Designing a minibinder for a bacterial nuclease domain protein

The target is a bacterial Phage-Barnase-EndoU-ColicinE5/D-RelE like nuclease 2 domain-containing protein.

Target sequence: MITLFPCPYLQREVILTLEREQHITERHPDLLPQYKQYLAETLLKPLLMRRSRRANNALLFSRWFDEIRRGHYVVISVITDTVPNIHPWIITAHLSRRMSKGDIIWQRL

Starting binder sequence: DEEEEIEFQAIIYLSQFNTSYKAALAAGHSASKLRRRSKKLSLVIEQSSLKEIVAFLKKEVAVLKKLAATPGDDND

Predicted complex (target, then binder):
């Protein structure tokens, strides 16, 4: 009932729970369910990663896709701090035409 | 909005859970007992709304902070 996404940057799989998937689908019907594969591509090969200014255990993974509604970023918010048995998981995701705010950790050139 | 606030609370309380977990280990509490607590949290994350996860985290953080303040080897 959960989806696992490989994330080489984290050297771990990132979890999307059924509840989070349903929530994102309800709040962002322009993203899910039709563009779930782009969540996978964004975590696999992000173009930009930012750390949340409000909490240092949350990362924003972003990647631009020309084919999504004439061009949008997919932006995924992931909790990344873990202890044994806890895996990184997706808190939310959305489409954006603009880069979101945050401290840039890494950017693909 | 209210959803953004609960998302922020989840992030903050998980950070406090992780910090308190590590402090309880440093205080000498059983790693296997602590792993049981984090295993329960993993199930709550998979099965619950974000509001329910935050409520569970608040309770667990309180317990872990008490453990961190108490030496673990006194019980054996």
């Amino acid at each position: 009932m959960i989806t696992l996404f490989p994330c080489p940057y984290l050297q771990r799989e990132v979890i999307l729970t059924l509840e989070r998937e349903q929530h994102i689908t309800e709040r962002h019907p322009d993203l899910l369910p039709q563009y779930k594969q782009y969540l996978a591509e964004t975590l696999l090969k992000p173009l930009l990663m930012r750390r949340s200014r409000r909490a240092n255990n949350a990362l924003l993974f972003s990647r631009w896709f020309d084919e999504i509604r004439r061009g949008h970023y997919v932006v995924i918010s992931v909790i990344t701090d873990t202890v044994p048995n806890i895996h990184p998981w997706i808190i939310t995701a959305h489409l954006s035409r603009r880069m979101s705010k945050g401290d840039i950790i890494w950017q693909r050139l | 909005d209210e959803e953004e606030e609960i998302e922020f609370q989840a992030i903050i309380y998980l950070s406090q859970f992780n910090t308190s977990y590590k402090a309880a280990l440093a205080a000498g509490h059983s790693a296997s007992k602590l792993r049981r607590r984090s295993k329960k949290l993993s199930l709550v994350i998979e099965q619950s709304s974000l509001k329910e996860i935050v409520a569970f985290l608040k309770k667990e953080v309180a317990v872990l902070k008490k453990l961190a303040a108490t030496p673990g080897d006194d019980n054996d």

None of these binders has been made or assayed, so every structure and binding effect is a prediction.

The first candidate carries S42L, in the binder's second helix, and ranks far lower than its parent, the starting design. Serine only grazes target N85 and I86, and leucine is just as loosely placed against target I15 and N85. Meanwhile binder R35 loses its packing on target P84, and binder I45 on target I86. The larger side chain may disturb how this helix meets the target loop.

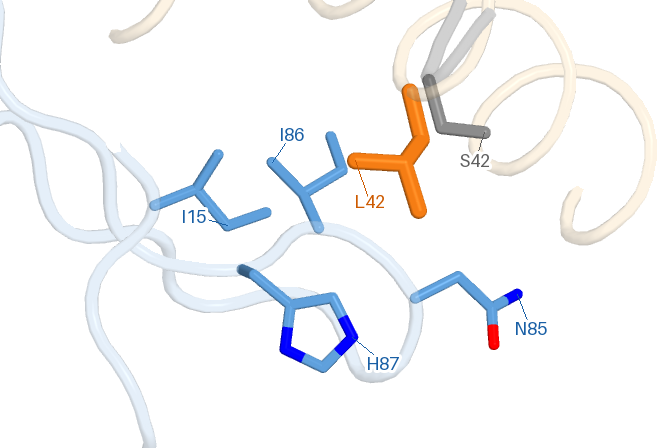
S42L beside target I15, N85, I86 and H87, with the old side chain in gray, the new one in orange and target residues in blue. Only one of the repeated predictions is pictured each time, with dashes for its possible hydrogen bonds; the text counts only contacts that most of the models share.

With N18V, in the first helix, predicted affinity increases. Asparagine hydrogen bonds to the backbone of target D81 and rests against target V83. Valine gives up that bond and packs against both residues, while binder I53 gains contact with target W89 and binder I45 leaves target I86. A nonpolar surface seems to suit this spot, perhaps because an amide is costly to strip of water. This candidate becomes the parent.

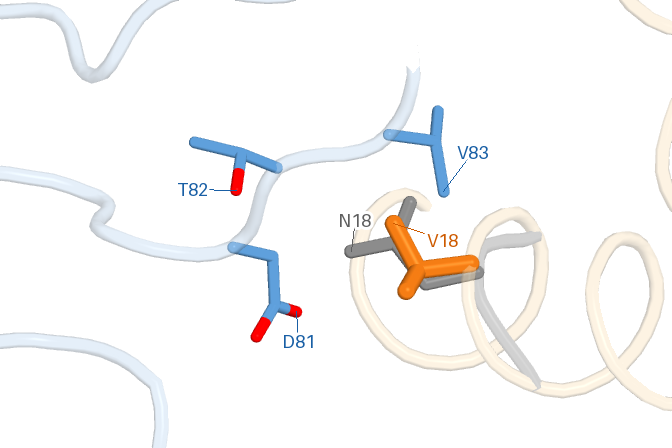
N18V with target D81, T82 and V83.

L14K/S42L is predicted to be neutral. Binder L14, in the first helix, packs on target I79. Lysine keeps that contact, extends to target D81 and W89, and hydrogen bonds to the target backbone at I79, D81 and H87. Binder position 42 stays on the fringe of the interface. Since S42L alone ranks so poorly in the starting design, lysine may be offsetting a penalty, but the pair cannot establish that. Neither replacement is kept.

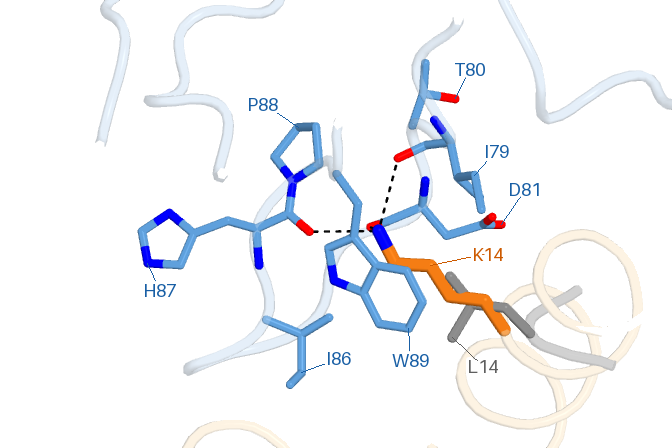
L14K among target I79, D81, H87, W89 and their neighbors.

Y21M is predicted to bind more weakly. The tyrosine, farther along the first helix, lies against target V83 and P84, whereas methionine finds no lasting partner. Binder R35 and S38 also lose their contacts with target P84. Aromatic rings stack well on proline, and this one plausibly holds the loop where the second helix can reach it.

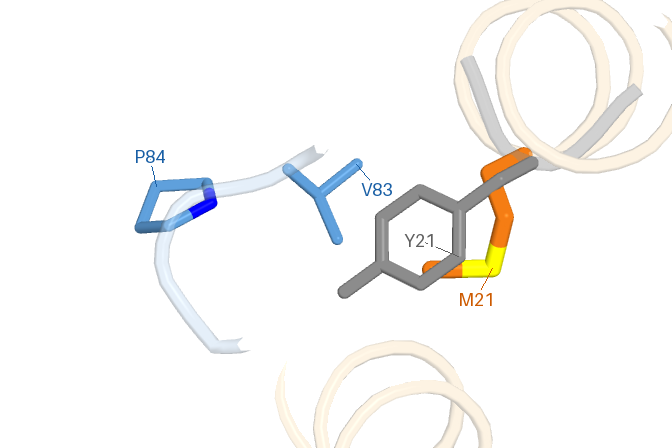
Y21M next to target V83 and P84.

V18K leaves predicted binding about the same. Lysine packs on target D81 and V83 as valine does, and adds a salt bridge to D81. Its hydrocarbon stem can apparently stand in for valine, while the charge pair may only repay the cost of desolvating and ordering a flexible side chain. The parent keeps V18.

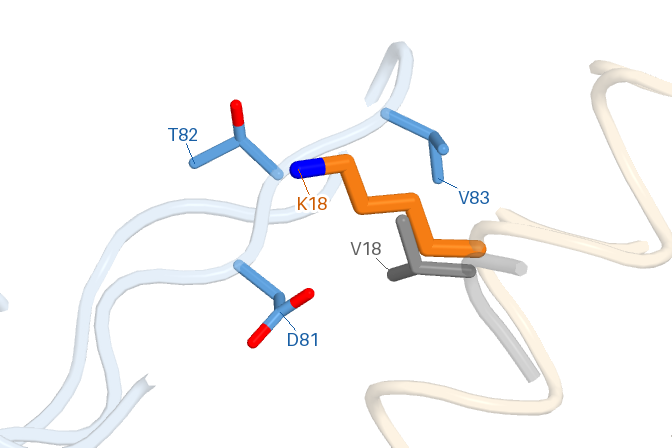
V18K with target D81, T82 and V83.

L14A/F17V ranks about level with the parent and is not carried forward. Alanine still reaches target I79, and valine gives up only the phenylalanine's glancing contact with target V83. Elsewhere, binder I45 picks up target I86 and binder S49 picks up target E19. Neither of these large hydrophobic side chains on the first helix appears essential.

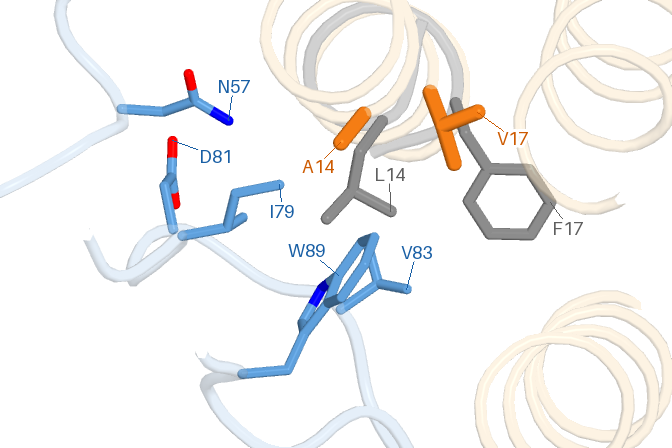
L14A and F17V with target N57, I79, D81, V83 and W89.

K22V/S38T is predicted to be strongly deleterious. In the parent, K22 only brushes target T82 and V83, while S38, on the second helix, hydrogen bonds to target N85 and the backbone of target P84. The candidate cannot be placed reliably on the target, so its contacts are unknown. Threonine's extra methyl could crowd the loop, and both new residues are beta-branched, which helices tend to disfavor, but neither can be singled out.

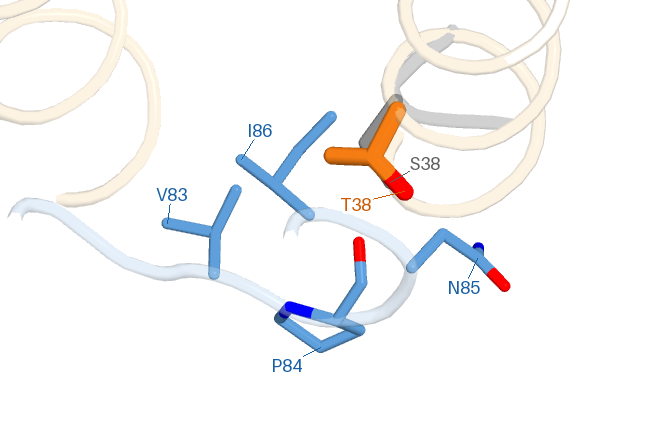
S38T, overlaid on the parent's pose, with target V83, P84, N85 and I86.

Predicted affinity decreases sharply with S38E. Glutamate packs against target V83, N85 and I86 and hydrogen bonds to N85, but the serine's bond to the backbone of target P84 is gone. Binder Y21 and R35 also come off that proline, and R35 loses its backbone hydrogen bond with target N85. New salt bridges elsewhere do not compensate. The likely lesson is that a small side chain here lets the surrounding residues fit the loop.

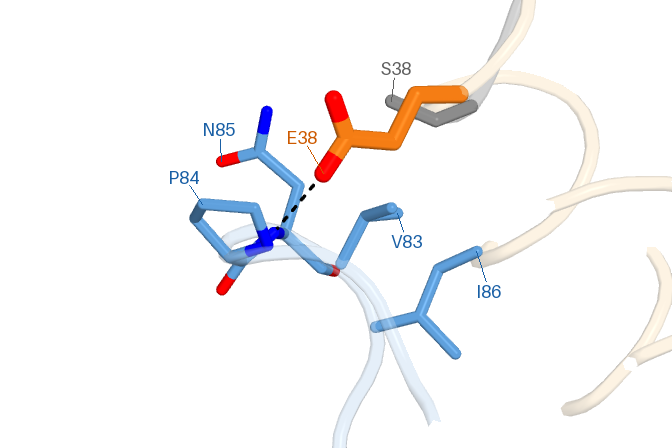
S38E against target V83, P84, N85 and I86.

D1Q/I45W ranks lower. Glutamine removes the salt bridge between the binder's N-terminal residue and target R27. Tryptophan, on the second helix, packs on target W89 as isoleucine does, gaining no new partner for its bulk. The first helix also changes its contacts: binder I11 trades target A55 and A58 for I91, and binder L14 leaves target I79. Either the lost charge or the added bulk could be responsible.

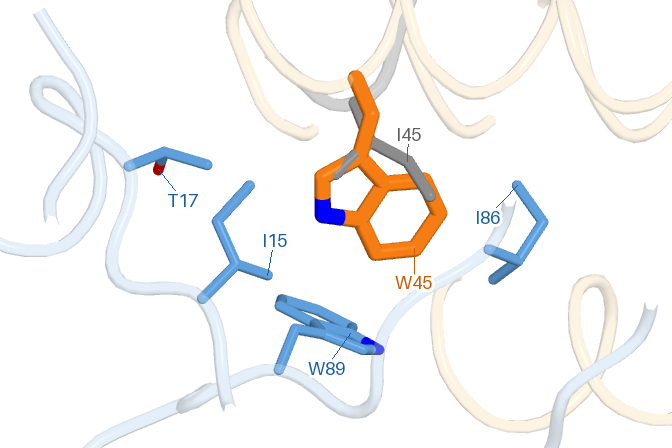
I45W with target I15, T17, I86 and W89.

For V18H, predicted binding is weaker. Histidine keeps the packing on target D81 and V83 and adds a hydrogen bond to D81, but binder I53 loses target W89. Histidine and asparagine both hydrogen bond here and both trail valine, while lysine matches it, which suggests that aliphatic contact matters more than a polar bond.

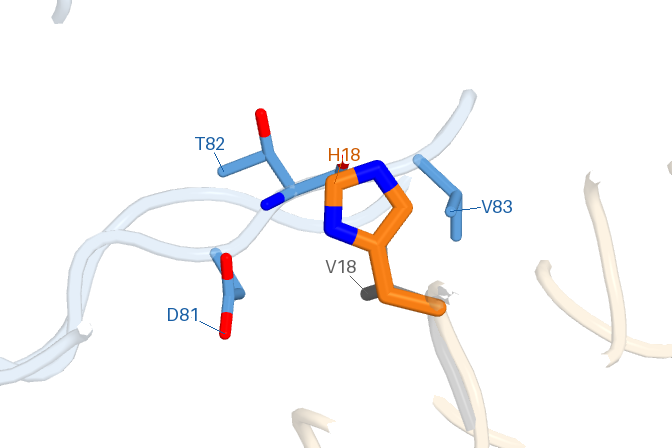
V18H with target D81, T82 and V83.

S48Y, in the loop between the second and third helices, is predicted to be deleterious. Serine and tyrosine alike make only marginal contact with target E19, so the ring finds nothing substantial to rest on. Binder E3 and L14 gain contacts with target R20 and W89 respectively, so the contacts do not explain the decline.

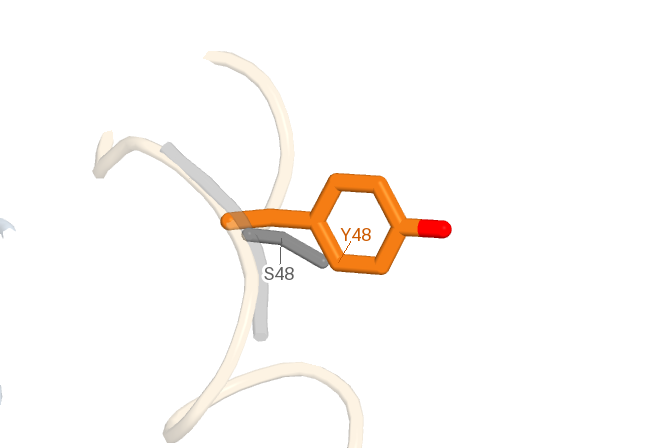
S48Y, with no target residue close enough to draw.

K59E, in the third helix, ranks far lower. Neither side chain has a stable contact with the target. However, binder L50 and I53 on the same helix both lose target W89, even as the other helices gain contacts. The charge reversal may act indirectly, through the helix's position or the binder's overall electrostatics.

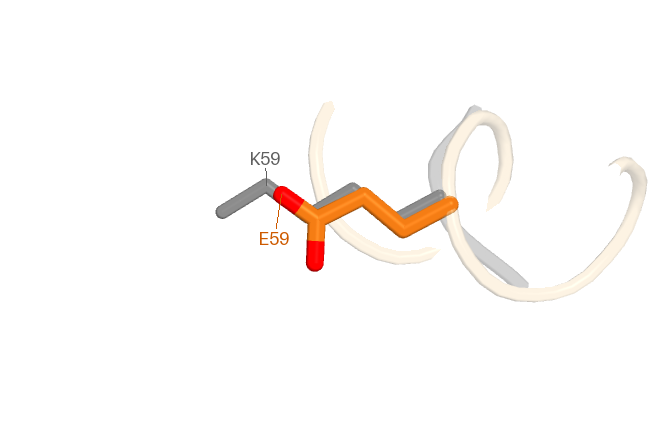
K59E, with no target residue in drawing range.

L41R is predicted to bind much more weakly. Leucine on the second helix packs against target I86, and with arginine the model settles on no dependable binding arrangement. A long, charged side chain is probably a poor substitute in this hydrophobic pairing.

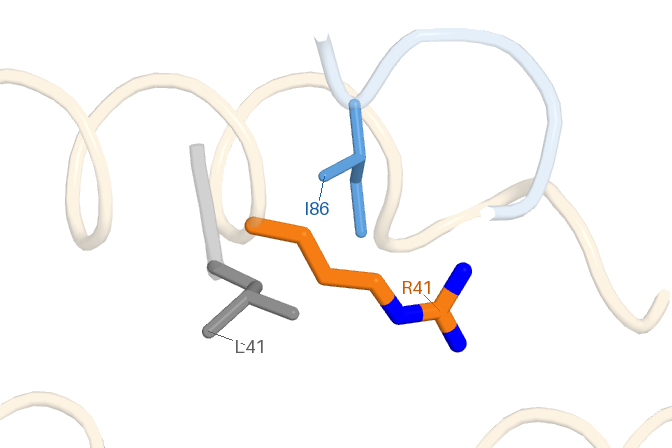
L41R beside target I86.

F8D has essentially no effect on predicted affinity. Phenylalanine on the first helix lies against target R54, and aspartate forms a salt bridge with it instead. Arginine can partner either an aromatic ring or a carboxylate, and here they seem interchangeable. The parent retains F8.

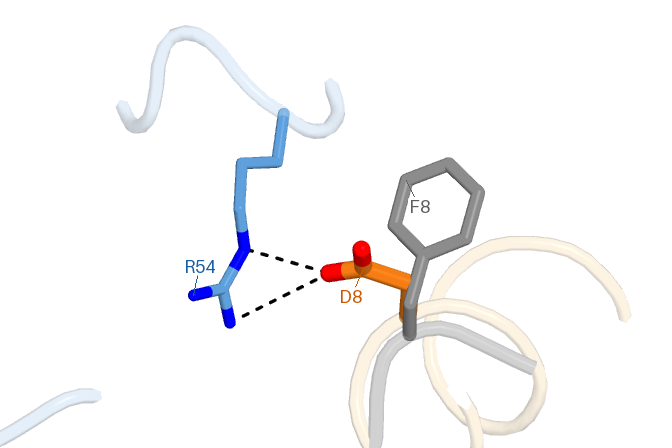
F8D beside target R54.

I12R/V18N ranks lower than the parent. Arginine loses the isoleucine's faint contact with target A55, and asparagine keeps target V83 but no longer packs on target D81. Undoing N18V could account for the drop, given the earlier single replacement, so the effect of I12R remains unclear.

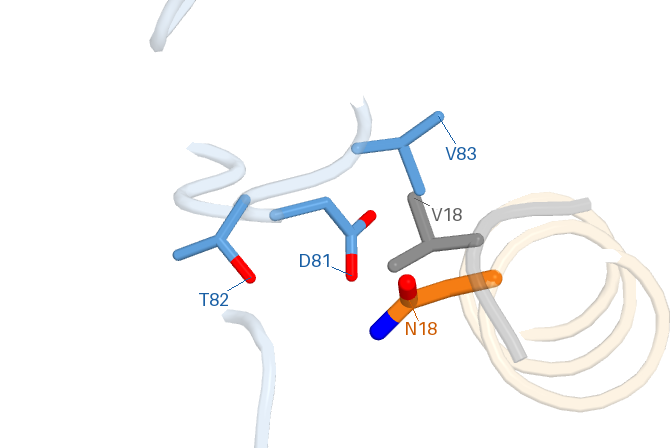
V18N with target D81, T82 and V83.

L14R is predicted to bind more tightly. Where leucine packs only on target I79, arginine packs on I79 and D81, forms a salt bridge with D81, and hydrogen bonds to the target backbone at D81 and H87. Binder S38 gains target I86 and binder E3 pairs with target R20, though binder I11 loses target A55. Arginine's stem seems to preserve the hydrophobic contact while its guanidinium ties together both sides of the target loop, which neither leucine nor alanine can do. This candidate is the new parent.

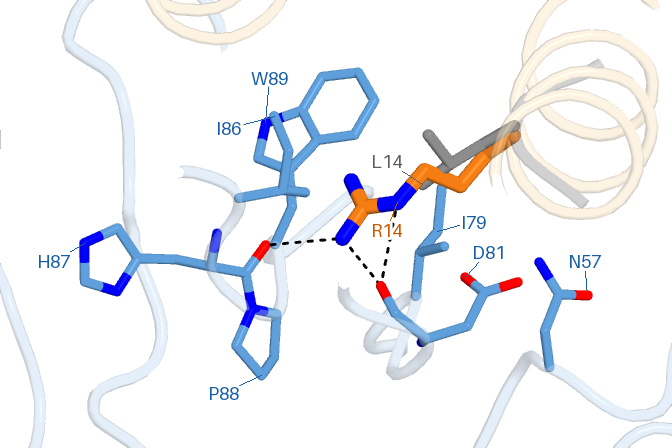
L14R among target I79, D81, H87, W89 and their neighbors.

E3A/I53T is predicted to be beneficial. Alanine gives up the glutamate's salt bridge with target R20 and hydrogen bond to target H23, and only skims target H23 and R27. In this candidate binder E7 makes those polar interactions, which may make E3 dispensable. On the third helix, threonine still packs on target W89, and binder L50 gains a backbone hydrogen bond with target E19 while leaving target I91. The credit cannot be divided between the replacements, and both pass into the parent.

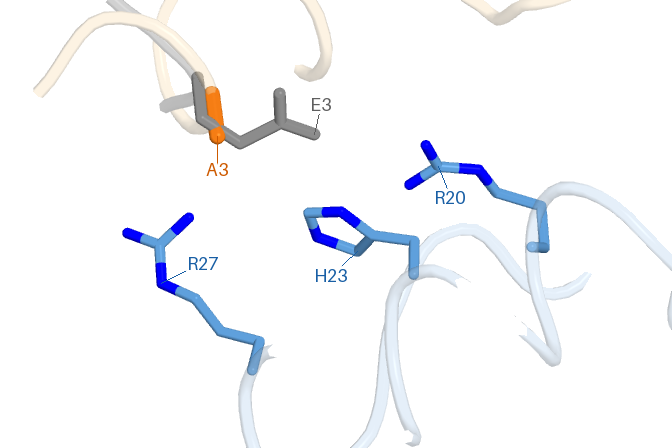
E3A with target R20, H23 and R27.

K22M ranks about the same and is not adopted. Lysine lightly touches target T82 and V83, and methionine just grazes V83. The position appears too peripheral for this loss of charge to matter.

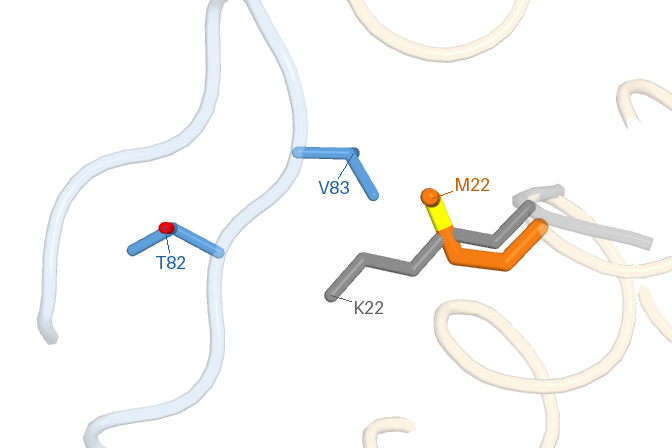
K22M near target T82 and V83.

With R14Y/Y21L, predicted binding is much weaker. Tyrosine at binder position 14 packs broadly on target I79, D81, I86 and W89 and keeps a hydrogen bond to the D81 backbone, but lacks the salt bridge and the bond to target H87. Leucine at binder position 21 loses target P84 and scarcely reaches V83. Binder R35 also leaves target P84, and binder L50 and T53 leave target W89. Both replacements may contribute, with Y21L echoing the losses seen for Y21M.

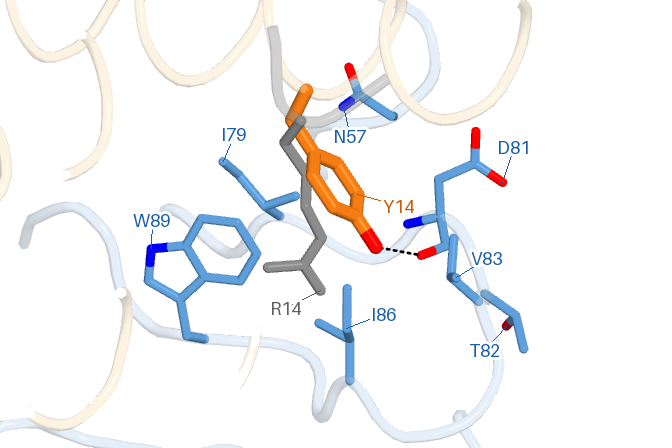
R14Y among target I79, D81, I86, W89 and their neighbors.

The best design overall is E3A/L14R/N18V/I53T, which ranks far higher than the start and has a confidently predicted interface.

Final binder sequence: DEAEEIEFQAIIYRSQFVTSYKAALAAGHSASKLRRRSKKLSLVIEQSSLKETVAFLKKEVAVLKKLAATPGDDND

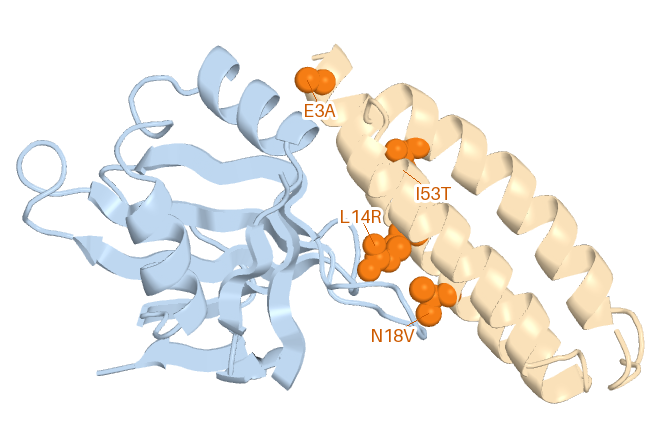
The final complex, with the target in pale blue, the binder in pale orange and side chains that differ from the start as orange spheres.

The predictions favor a binder that holds the target's I79 to W89 stretch closely. On the first helix, that means arginine at position 14 to engage target D81 and the loop backbone, an aliphatic surface such as valine at 18, and tyrosine at 21 against target V83 and P84. On the second helix, they favor a small hydrogen-bonding serine at 38 and a hydrophobic leucine at 41 against target I86. Around this core, binder I45, L50 and T53 cover target W89, binder I11 packs on target A58 and I79, and binder E7 meets target R20 and H23. Alanine at binder position 3 and threonine at 53 are supported only as a pair.

Binder positions 8, 17 and 22 appear to allow some variation. The predictions argue against enlarging binder S38 or S48, introducing S42L alone, putting asparagine or histidine at 18, removing the ring at 21, placing arginine at 41 or reversing the charge at 59. They give little reward for extra contacts that come at the expense of the binder's hold on target P84 or W89.